Engineer: The surface this nanobody covers is mainly a loop and a nearby strand running into a helix, on a YxeA family protein from Lactobacillus.

The target is MFEKFLVPVYVFFLIITNQIPLDHNSWIDRVDPAIPEVISYAQVPKNTQNYLNVQAYNPDTGKKLPYKIERVGGFDPSRQYIKIDHKGQYVRKINYISQTTYLKAINQIDD

The starting binder is QVQLVESGGGSAQPGGSLRLSCAVSGSGIKVYGAGWFRQAPGKQRELVARIISDEDEINYADSVKGRFTISRDNGWNTVYLQSNSLKPEDSAVYYCNVQVLDIDSGEDDDYWGQGTQVTVSS

A model of the two together, with the target as the first chain:
Amino acid sequence: MFEKFLVPVYVFFLIITNQIPLDHNSWIDRVDPAIPEVISYAQVPKNTQNYLNVQAYNPDTGKKLPYKIERVGGFDPSRQYIKIDHKGQYVRKINYISQTTYLKAINQIDD
Amino acid sequence: QVQLVESGGGSAQPGGSLRLSCAVSGSGIKVYGAGWFRQAPGKQRELVARIISDEDEINYADSVKGRFTISRDNGWNTVYLQSNSLKPEDSAVYYCNVQVLDIDSGEDDDYWGQGTQVTVSS
């Protein structure tokens, strides 16, 4: 009797004390105050507007994000460079940017 | 900031023509591209035509190739869509979208107009 209760309670306690890491997904990331809202840049394929597993970059440092963004929705299949306003996996909006803007940021070229 | 005013919409007969215009105003900006999008009732907004400076690349939706022509004046003050051989399926609200660099900050962004209705009688 007690053993059946102790394991579930113990696992729940580990979750609330962050001893068992929770998955990061769009829904959790949207509400998690520890995950910052950031702007990232990415290159995406032409001829589609449903972008999967997007490798984004910090435009201030030119470094890769430590994670890929699983899904990003676009609206212009003729473009291939985007600015993503997001909170981890939660994408708020995108804008399309020029190749020059993208390359300057990724290669850290200043005026 | 940037303001866009579309004009030139209205009603047409099948096979007719309309010339859409997008007047771009704002200070401290450099326009480097523009596009026209359209949205019919119950459908998602779709790209019609896009023009980007310096690449001289013009893209058209397959449904409008050979019938529609996107253009702009030298200063990017006005962007046009010459819409020929109009069909009832071209009926939609047409939106201008312009690509803009802020001269001082270098911020790269885009702006949308409010839309102009095109109606082609069936």

Where do they meet?

Analyst: Structures and binding effects here all come from a model, with no assay behind them. Numbering is sequential along each chain, not by an antibody scheme. The binder's framework residues Phe37 and Trp112 rest on target Phe75. In CDR2, Arg50 and Glu57 form salt bridges with target Asp76 and Lys46. In CDR3, Asp108 hydrogen-bonds to target Ser98 and Thr101.

Engineer: Each replacement is in the binder, built on the current lead. Are Leu101→Glu and Ile103→Pro, in CDR3, an upgrade or a downgrade?

Analyst: A predicted upgrade, so both are kept. Leu101 only grazes target Thr101, whereas glutamate hydrogen-bonds to target Ser98. Proline meets target Thr100, which isoleucine misses, and may stiffen the loop. Binder Asp104 also gains a salt bridge to target Lys104.

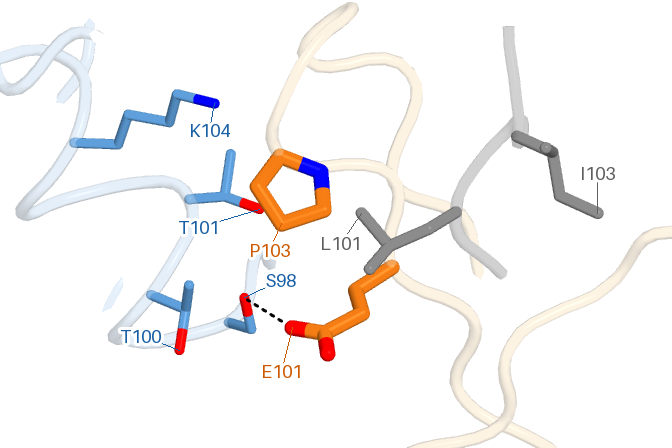
Leu101→Glu and Ile103→Pro near target Ser98, Thr100, Thr101 and Lys104, with old side chains gray, new ones orange and target residues blue. Throughout, dashed lines are the polar contacts of just the one model drawn; the text follows the consensus of the predictions, so the two can differ.

Engineer: Do Tyr32→Ser in CDR1 and Asn59→Tyr in CDR2 hurt or help?

Analyst: They hurt predicted binding. Tyr32 hydrogen-bonds to target Arg79 and the Ser98 backbone, and serine seems too short to reach. Position 59 stays against target Ser78, but the binder shifts, losing its Glu101 and Pro103 contacts.

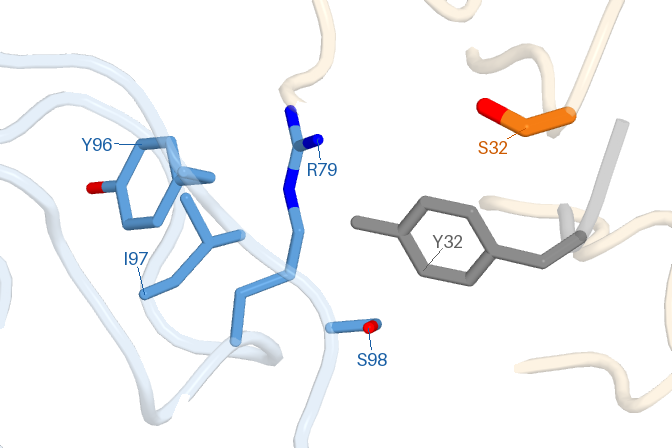
Tyr32→Ser beside target Arg79 and Ser98.

Engineer: After Gly33→Asp in CDR1 and Pro103→Ile, how does the mutant compare with the current lead?

Analyst: It is predicted to bind far worse, with no reliable placement. Gly33 has no lasting contact, so aspartate may disturb the binder itself, while the reversion removes the proline lying against target Thr100.

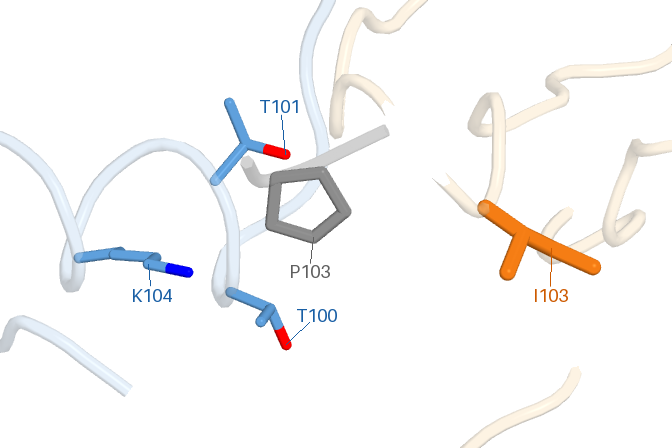
Pro103→Ile overlaid on the earlier pose, near target Thr100, Thr101 and Lys104.

Engineer: Are Asp109→Ser and Asp110→Asn, in CDR3, a step up or down?

Analyst: A large predicted step down, leaving the pose uncertain. Asp109 hydrogen-bonds to target Asn95, and Asp110 pairs with target Arg79. Both replacements are neutral, so lost charge attraction is a plausible cause.

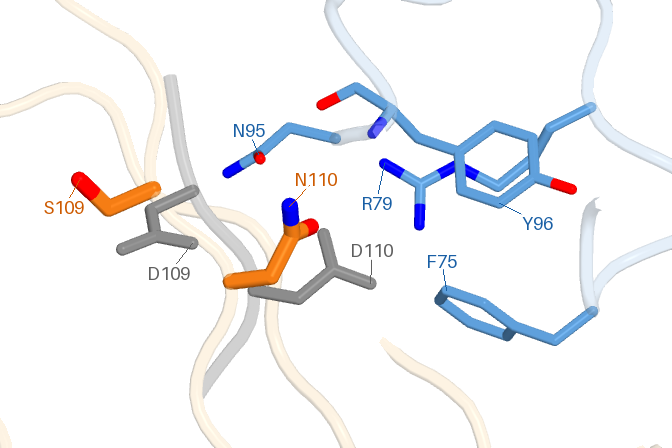
Asp109→Ser and Asp110→Asn overlaid on the earlier pose, near target Arg79 and Asn95.

Engineer: Do Glu101→Leu, Asp102→Asn and Asp109→His help or hurt?

Analyst: They hurt badly in the model. Three acids leave CDR3, and the bonds to target Ser98 and Asn95 go, as does position 102's light touch on target Thr101. Binder Pro103 and Asp104 also let go, suggesting a wider loop disturbance.

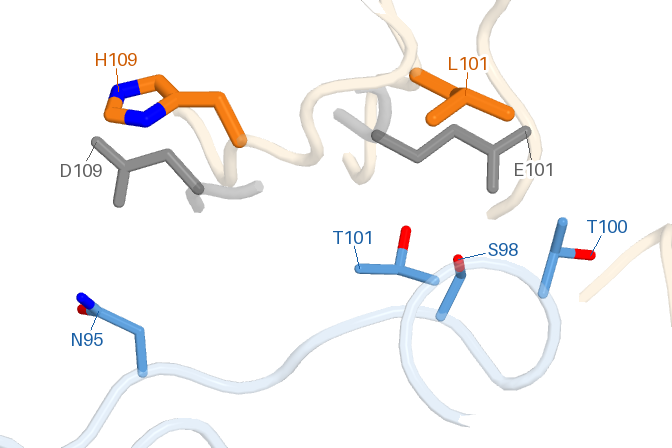
Glu101→Leu and Asp109→His near target Asn95, Ser98 and Thr101.

Engineer: How does Asn59→Tyr with Asp109→Glu compare?

Analyst: It is predicted to bind better and becomes the current lead. The broad tyrosine ring covers target Pro77 as well as Ser78. Glutamate keeps the charge but drops the bond to target Asn95, which therefore looks dispensable. Neither replacement can be credited alone.

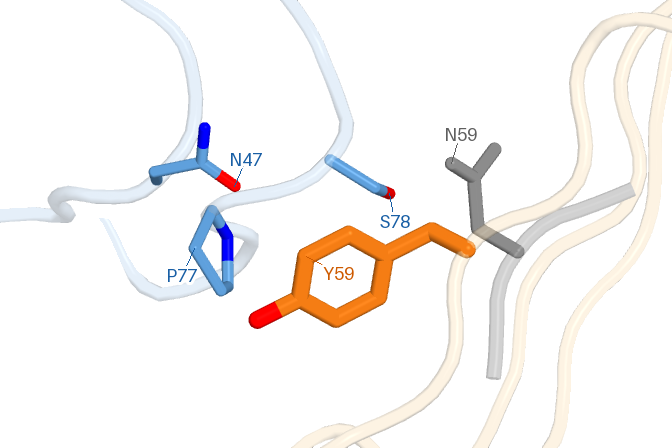
Asn59→Tyr beside target Pro77 and Ser78.

Engineer: Upgrade or downgrade for Asp102→Tyr with Pro103→Ile?

Analyst: A steep predicted downgrade. Neither new residue holds the target, so the contact with target Thr100 disappears, and binder Glu101 and Asp104 lose their partners. Proline may be what shapes this stretch.

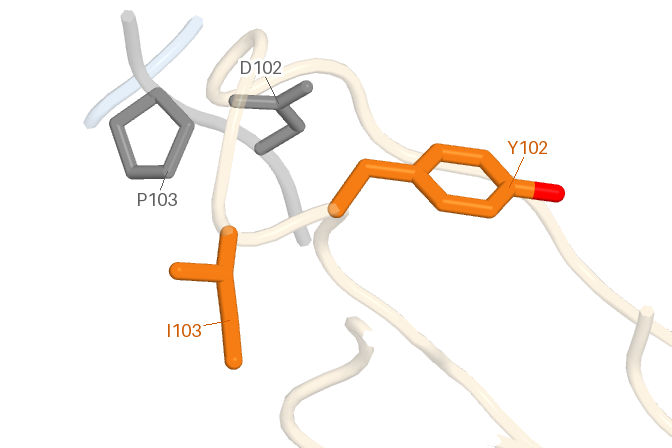
Asp102→Tyr and Pro103→Ile, with the old binder overlaid on the new pose.

Engineer: Does pairing Tyr32→His with Gln99→Tyr, in CDR3, hurt or help?

Analyst: It hurts, by prediction. Histidine loses tyrosine's hydrogen bonds and only brushes target Ser98, while Tyr99 lies against target Arg79 as glutamine does. The binder shifts, and its Glu107 gains a salt bridge to target Lys83, apparently too little compensation.

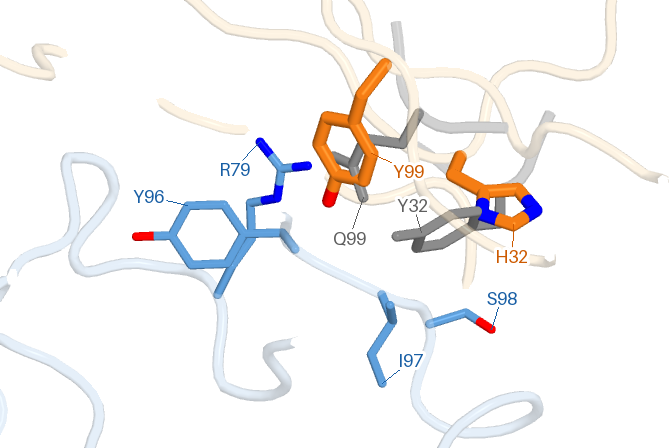
Tyr32→His and Gln99→Tyr near target Arg79, Tyr96 and Ser98.

Engineer: Where do Tyr32→Phe and Arg50→Gly leave the binder?

Analyst: Far below the current lead in predicted binding, without a dependable pose. Phenylalanine lacks tyrosine's hydrogen-bonding hydroxyl. Glycine removes a long, positive side chain that pairs with target Asp76 and lies along Ser78 and Arg79, plausibly the greater loss.

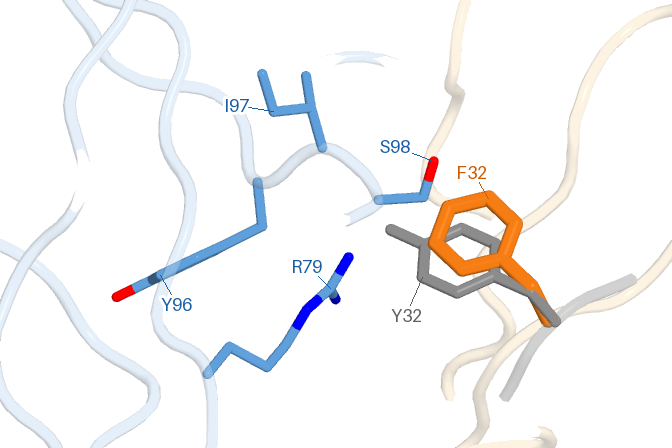
Tyr32→Phe overlaid on the earlier pose, near target Arg79 and Ser98.

Engineer: Are Tyr59→His, Pro103→Tyr and, also in CDR3, Gly106→Phe an upgrade?

Analyst: They are a large predicted downgrade. The smaller histidine keeps target Ser78 but misses Pro77. Neither new CDR3 ring finds a lasting partner, and the contacts with target Thr100 and Lys104 vanish. Replacing both proline and glycine may reshape the loop.

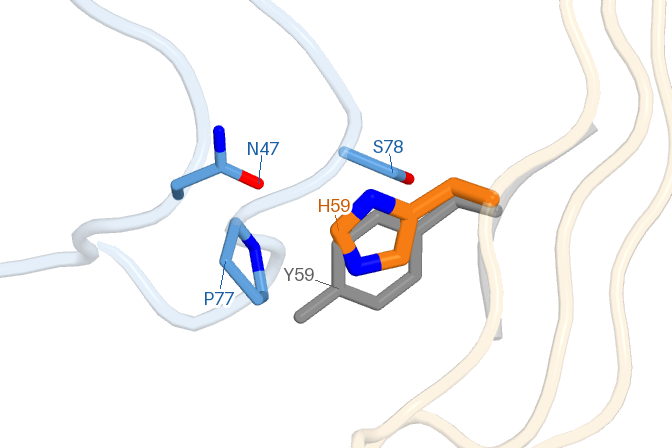
Tyr59→His beside target Pro77 and Ser78.

Engineer: Do Asp104→Trp and Asp110→Asn help or hurt?

Analyst: They sharply hurt predicted binding, and no pose is trustworthy. The aspartates pair with target Lys104 and Arg79, respectively, and neither replacement can form a salt bridge.

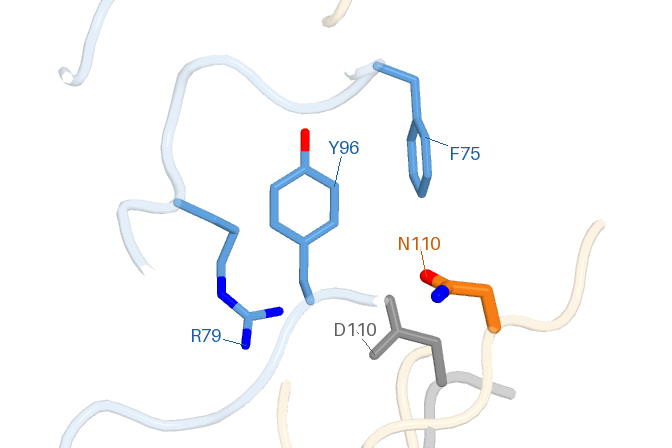
Asp110→Asn near target Phe75, Arg79 and Tyr96.

Engineer: How does the mutant with Tyr32→His, Ser53→Val in CDR2 and Asp102→Phe compare?

Analyst: It is predicted to bind better, and all three carry forward. Histidine rests on target Ser98 without tyrosine's hydrogen bonds, and binder Glu101 releases that serine. Val53 and Phe102 make no lasting contact, yet binder Leu47 and Ile52 settle onto target Ser78. The benefit may be indirect, through loop shape.

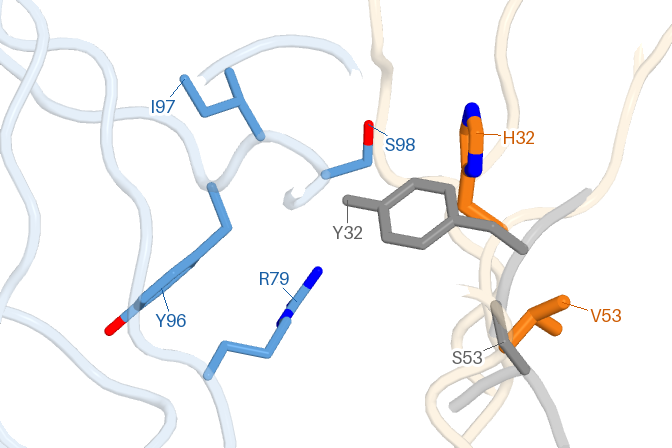
Tyr32→His and Ser53→Val, with target Arg79 and Ser98.

Engineer: Are Glu55→Asp in CDR2, with Asn97→Trp and Asp108→Gly in CDR3, a step up or down?

Analyst: A long step down in the model. The shorter acid at 55 loses target Lys46 and Gln80, and glycine gives up Asp108's hydrogen bonds to target Ser98 and Thr101. Tryptophan reaches target Phe75, but the binder shifts.

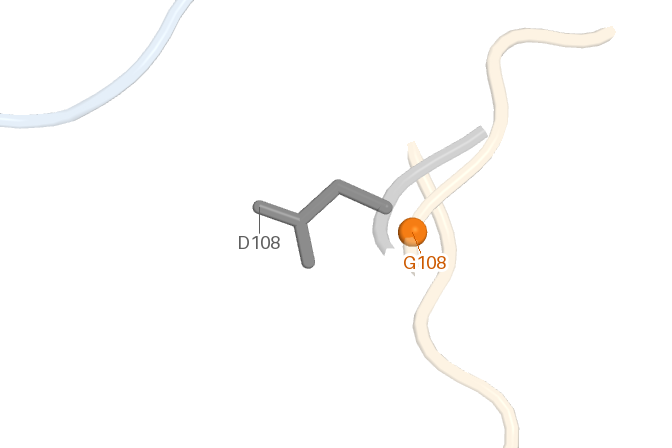
Asp108→Gly, with the old binder overlaid on the new pose.

Engineer: Do Ile52→Leu in CDR2 and Asp110→Glu hurt or help?

Analyst: They hurt predicted binding considerably. Glutamate keeps the salt bridge to target Arg79, but leucine, branched differently, leaves target Ser78. Binder Asp54 also loses target Gln99. Shape seems to matter even when chemistry is conserved.

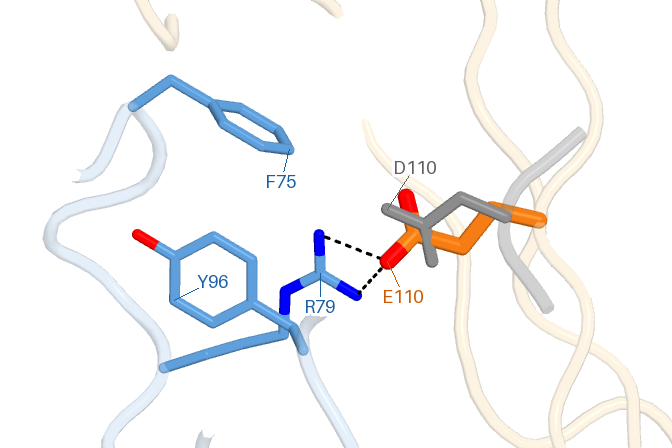
Asp110→Glu near target Phe75, Arg79 and Tyr96.

Engineer: How does the binder fare with His32→Asn, Ile52→Leu and Glu57→Gln?

Analyst: Far worse than the current lead, by prediction. Asparagine only skims target Ser98, leucine again misses target Ser78, and neutral glutamine forfeits the salt bridge to target Lys46. Any of these could contribute.

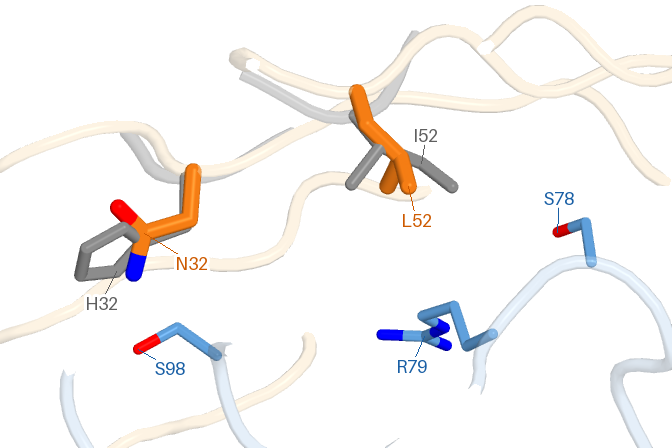
His32→Asn and Ile52→Leu near target Ser78, Arg79 and Ser98.

Engineer: Upgrade or downgrade for Gln99→Trp with Asp108→Leu?

Analyst: A major predicted downgrade. Tryptophan keeps glutamine's bond to the target Tyr96 backbone and adds packing, but leucine cannot make Asp108's hydrogen bonds to target Ser98 and Thr101. Greasy bulk appears a poor substitute beside those hydroxyls.

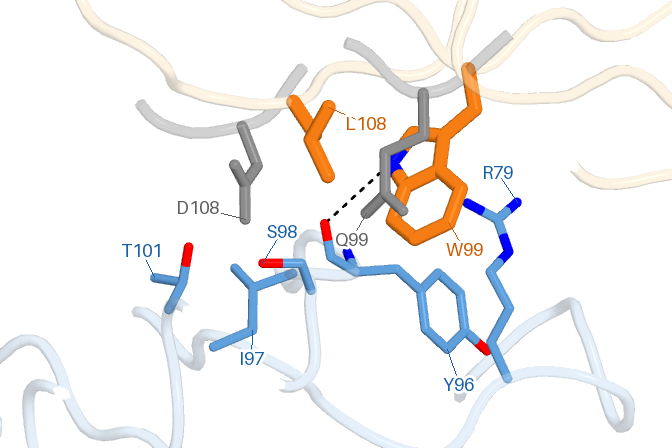
Gln99→Trp and Asp108→Leu near target Tyr96, Ile97, Ser98 and Thr101.

Engineer: Does reverting with Val53→Ser and Phe102→Asp help or hurt?

Analyst: It hurts predicted binding. Neither position has a lasting contact before or after, yet binder Ile52 loses target Ser78 and Asp54 loses target Gln99. With His32 unchanged, this shows the pair contributes, perhaps by positioning CDR2.

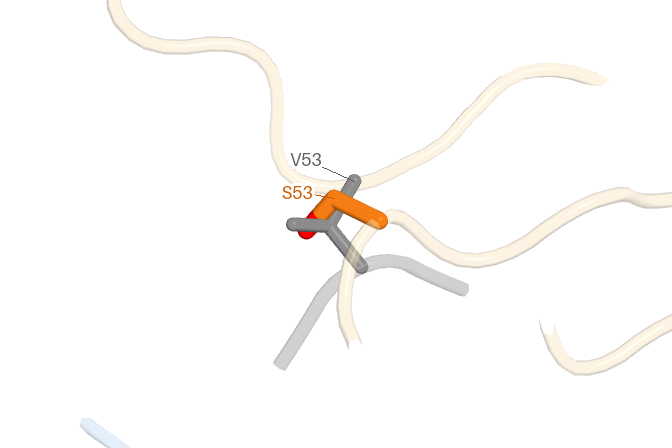
Val53→Ser in the binder's CDR2.

Engineer: How does Asp54→Thr, in CDR2, with Asp110→Tyr compare?

Analyst: It is expected to bind far worse, with no convincing pose. Asp54 hydrogen-bonds to the backbone of target Gln99 and Thr100, at the start of the helix, where a negative charge is typically welcome. Threonine lacks that charge, and tyrosine cannot form a salt bridge with target Arg79.

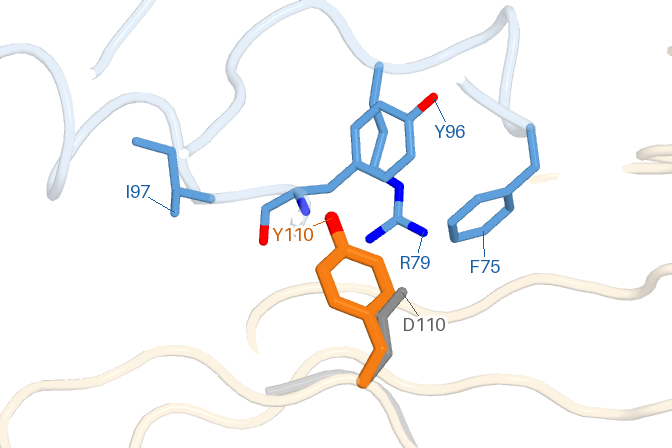
Asp110→Tyr overlaid on the earlier pose, near target Phe75 and Arg79.

Engineer: Are Arg50→Leu and Gln99→Glu an upgrade or a downgrade?

Analyst: A large predicted downgrade, with the placement unresolved. Leucine cannot pair with target Asp76. Glutamate lacks the amide hydrogens that glutamine probably donates to the target Tyr96 backbone.

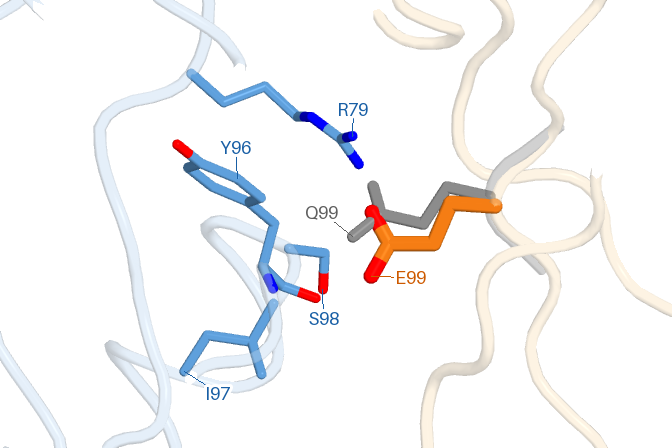
Gln99→Glu overlaid on the earlier pose, near target Arg79 and Tyr96.

Engineer: Which design comes out best overall?

Analyst: The one carrying Tyr32→His, Ser53→Val, Asn59→Tyr, Leu101→Glu, Asp102→Phe, Ile103→Pro and Asp109→Glu. It is predicted to bind far better than the start, with a confidently modelled interface.

Its sequence is QVQLVESGGGSAQPGGSLRLSCAVSGSGIKVHGAGWFRQAPGKQRELVARIIVDEDEIYYADSVKGRFTISRDNGWNTVYLQSNSLKPEDSAVYYCNVQVEFPDSGEDEDYWGQGTQVTVSS

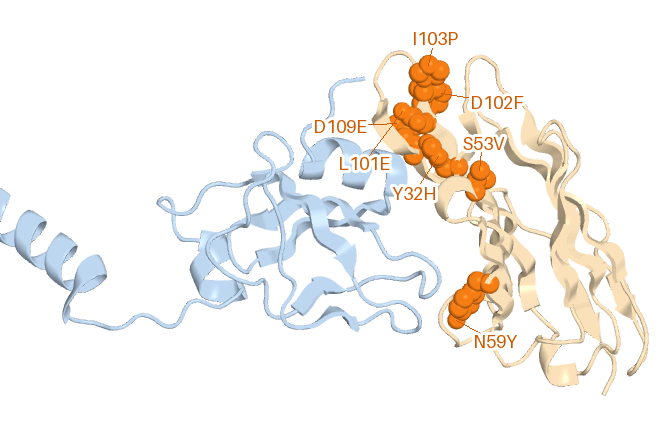
The whole final complex, target pale blue and binder pale orange, with side chains that differ from the start as orange spheres.

Engineer: What does this target want from a binder?

Analyst: The predictions favor well-placed acids around a packed patch. Binder Glu55 and Glu57 meet target Lys46, Glu107 meets Lys83, and Asp110 meets Arg79, while binder Arg50 supplies the positive partner for target Asp76. Binder Asp54 and Asp108 hydrogen-bond around the start of the target helix, and binder Gln99 holds the target Tyr96 backbone.

Against the target loop from Phe75 to Ser78, they favor hydrophobic or aromatic side chains: binder Phe37, Leu47, Ile52, Tyr59 and Trp112. Binder His32 covers target Ser98, while Pro103 and the Val53 and Phe102 pair appear to give indirect support.

Because the replacements come in groups, individual blame stays uncertain. Still, the predictions argue against removing Arg50 or Pro103, neutralizing the contacting acids, shrinking position 32 to serine or asparagine, or assuming that similar residues, such as leucine for Ile52, are interchangeable.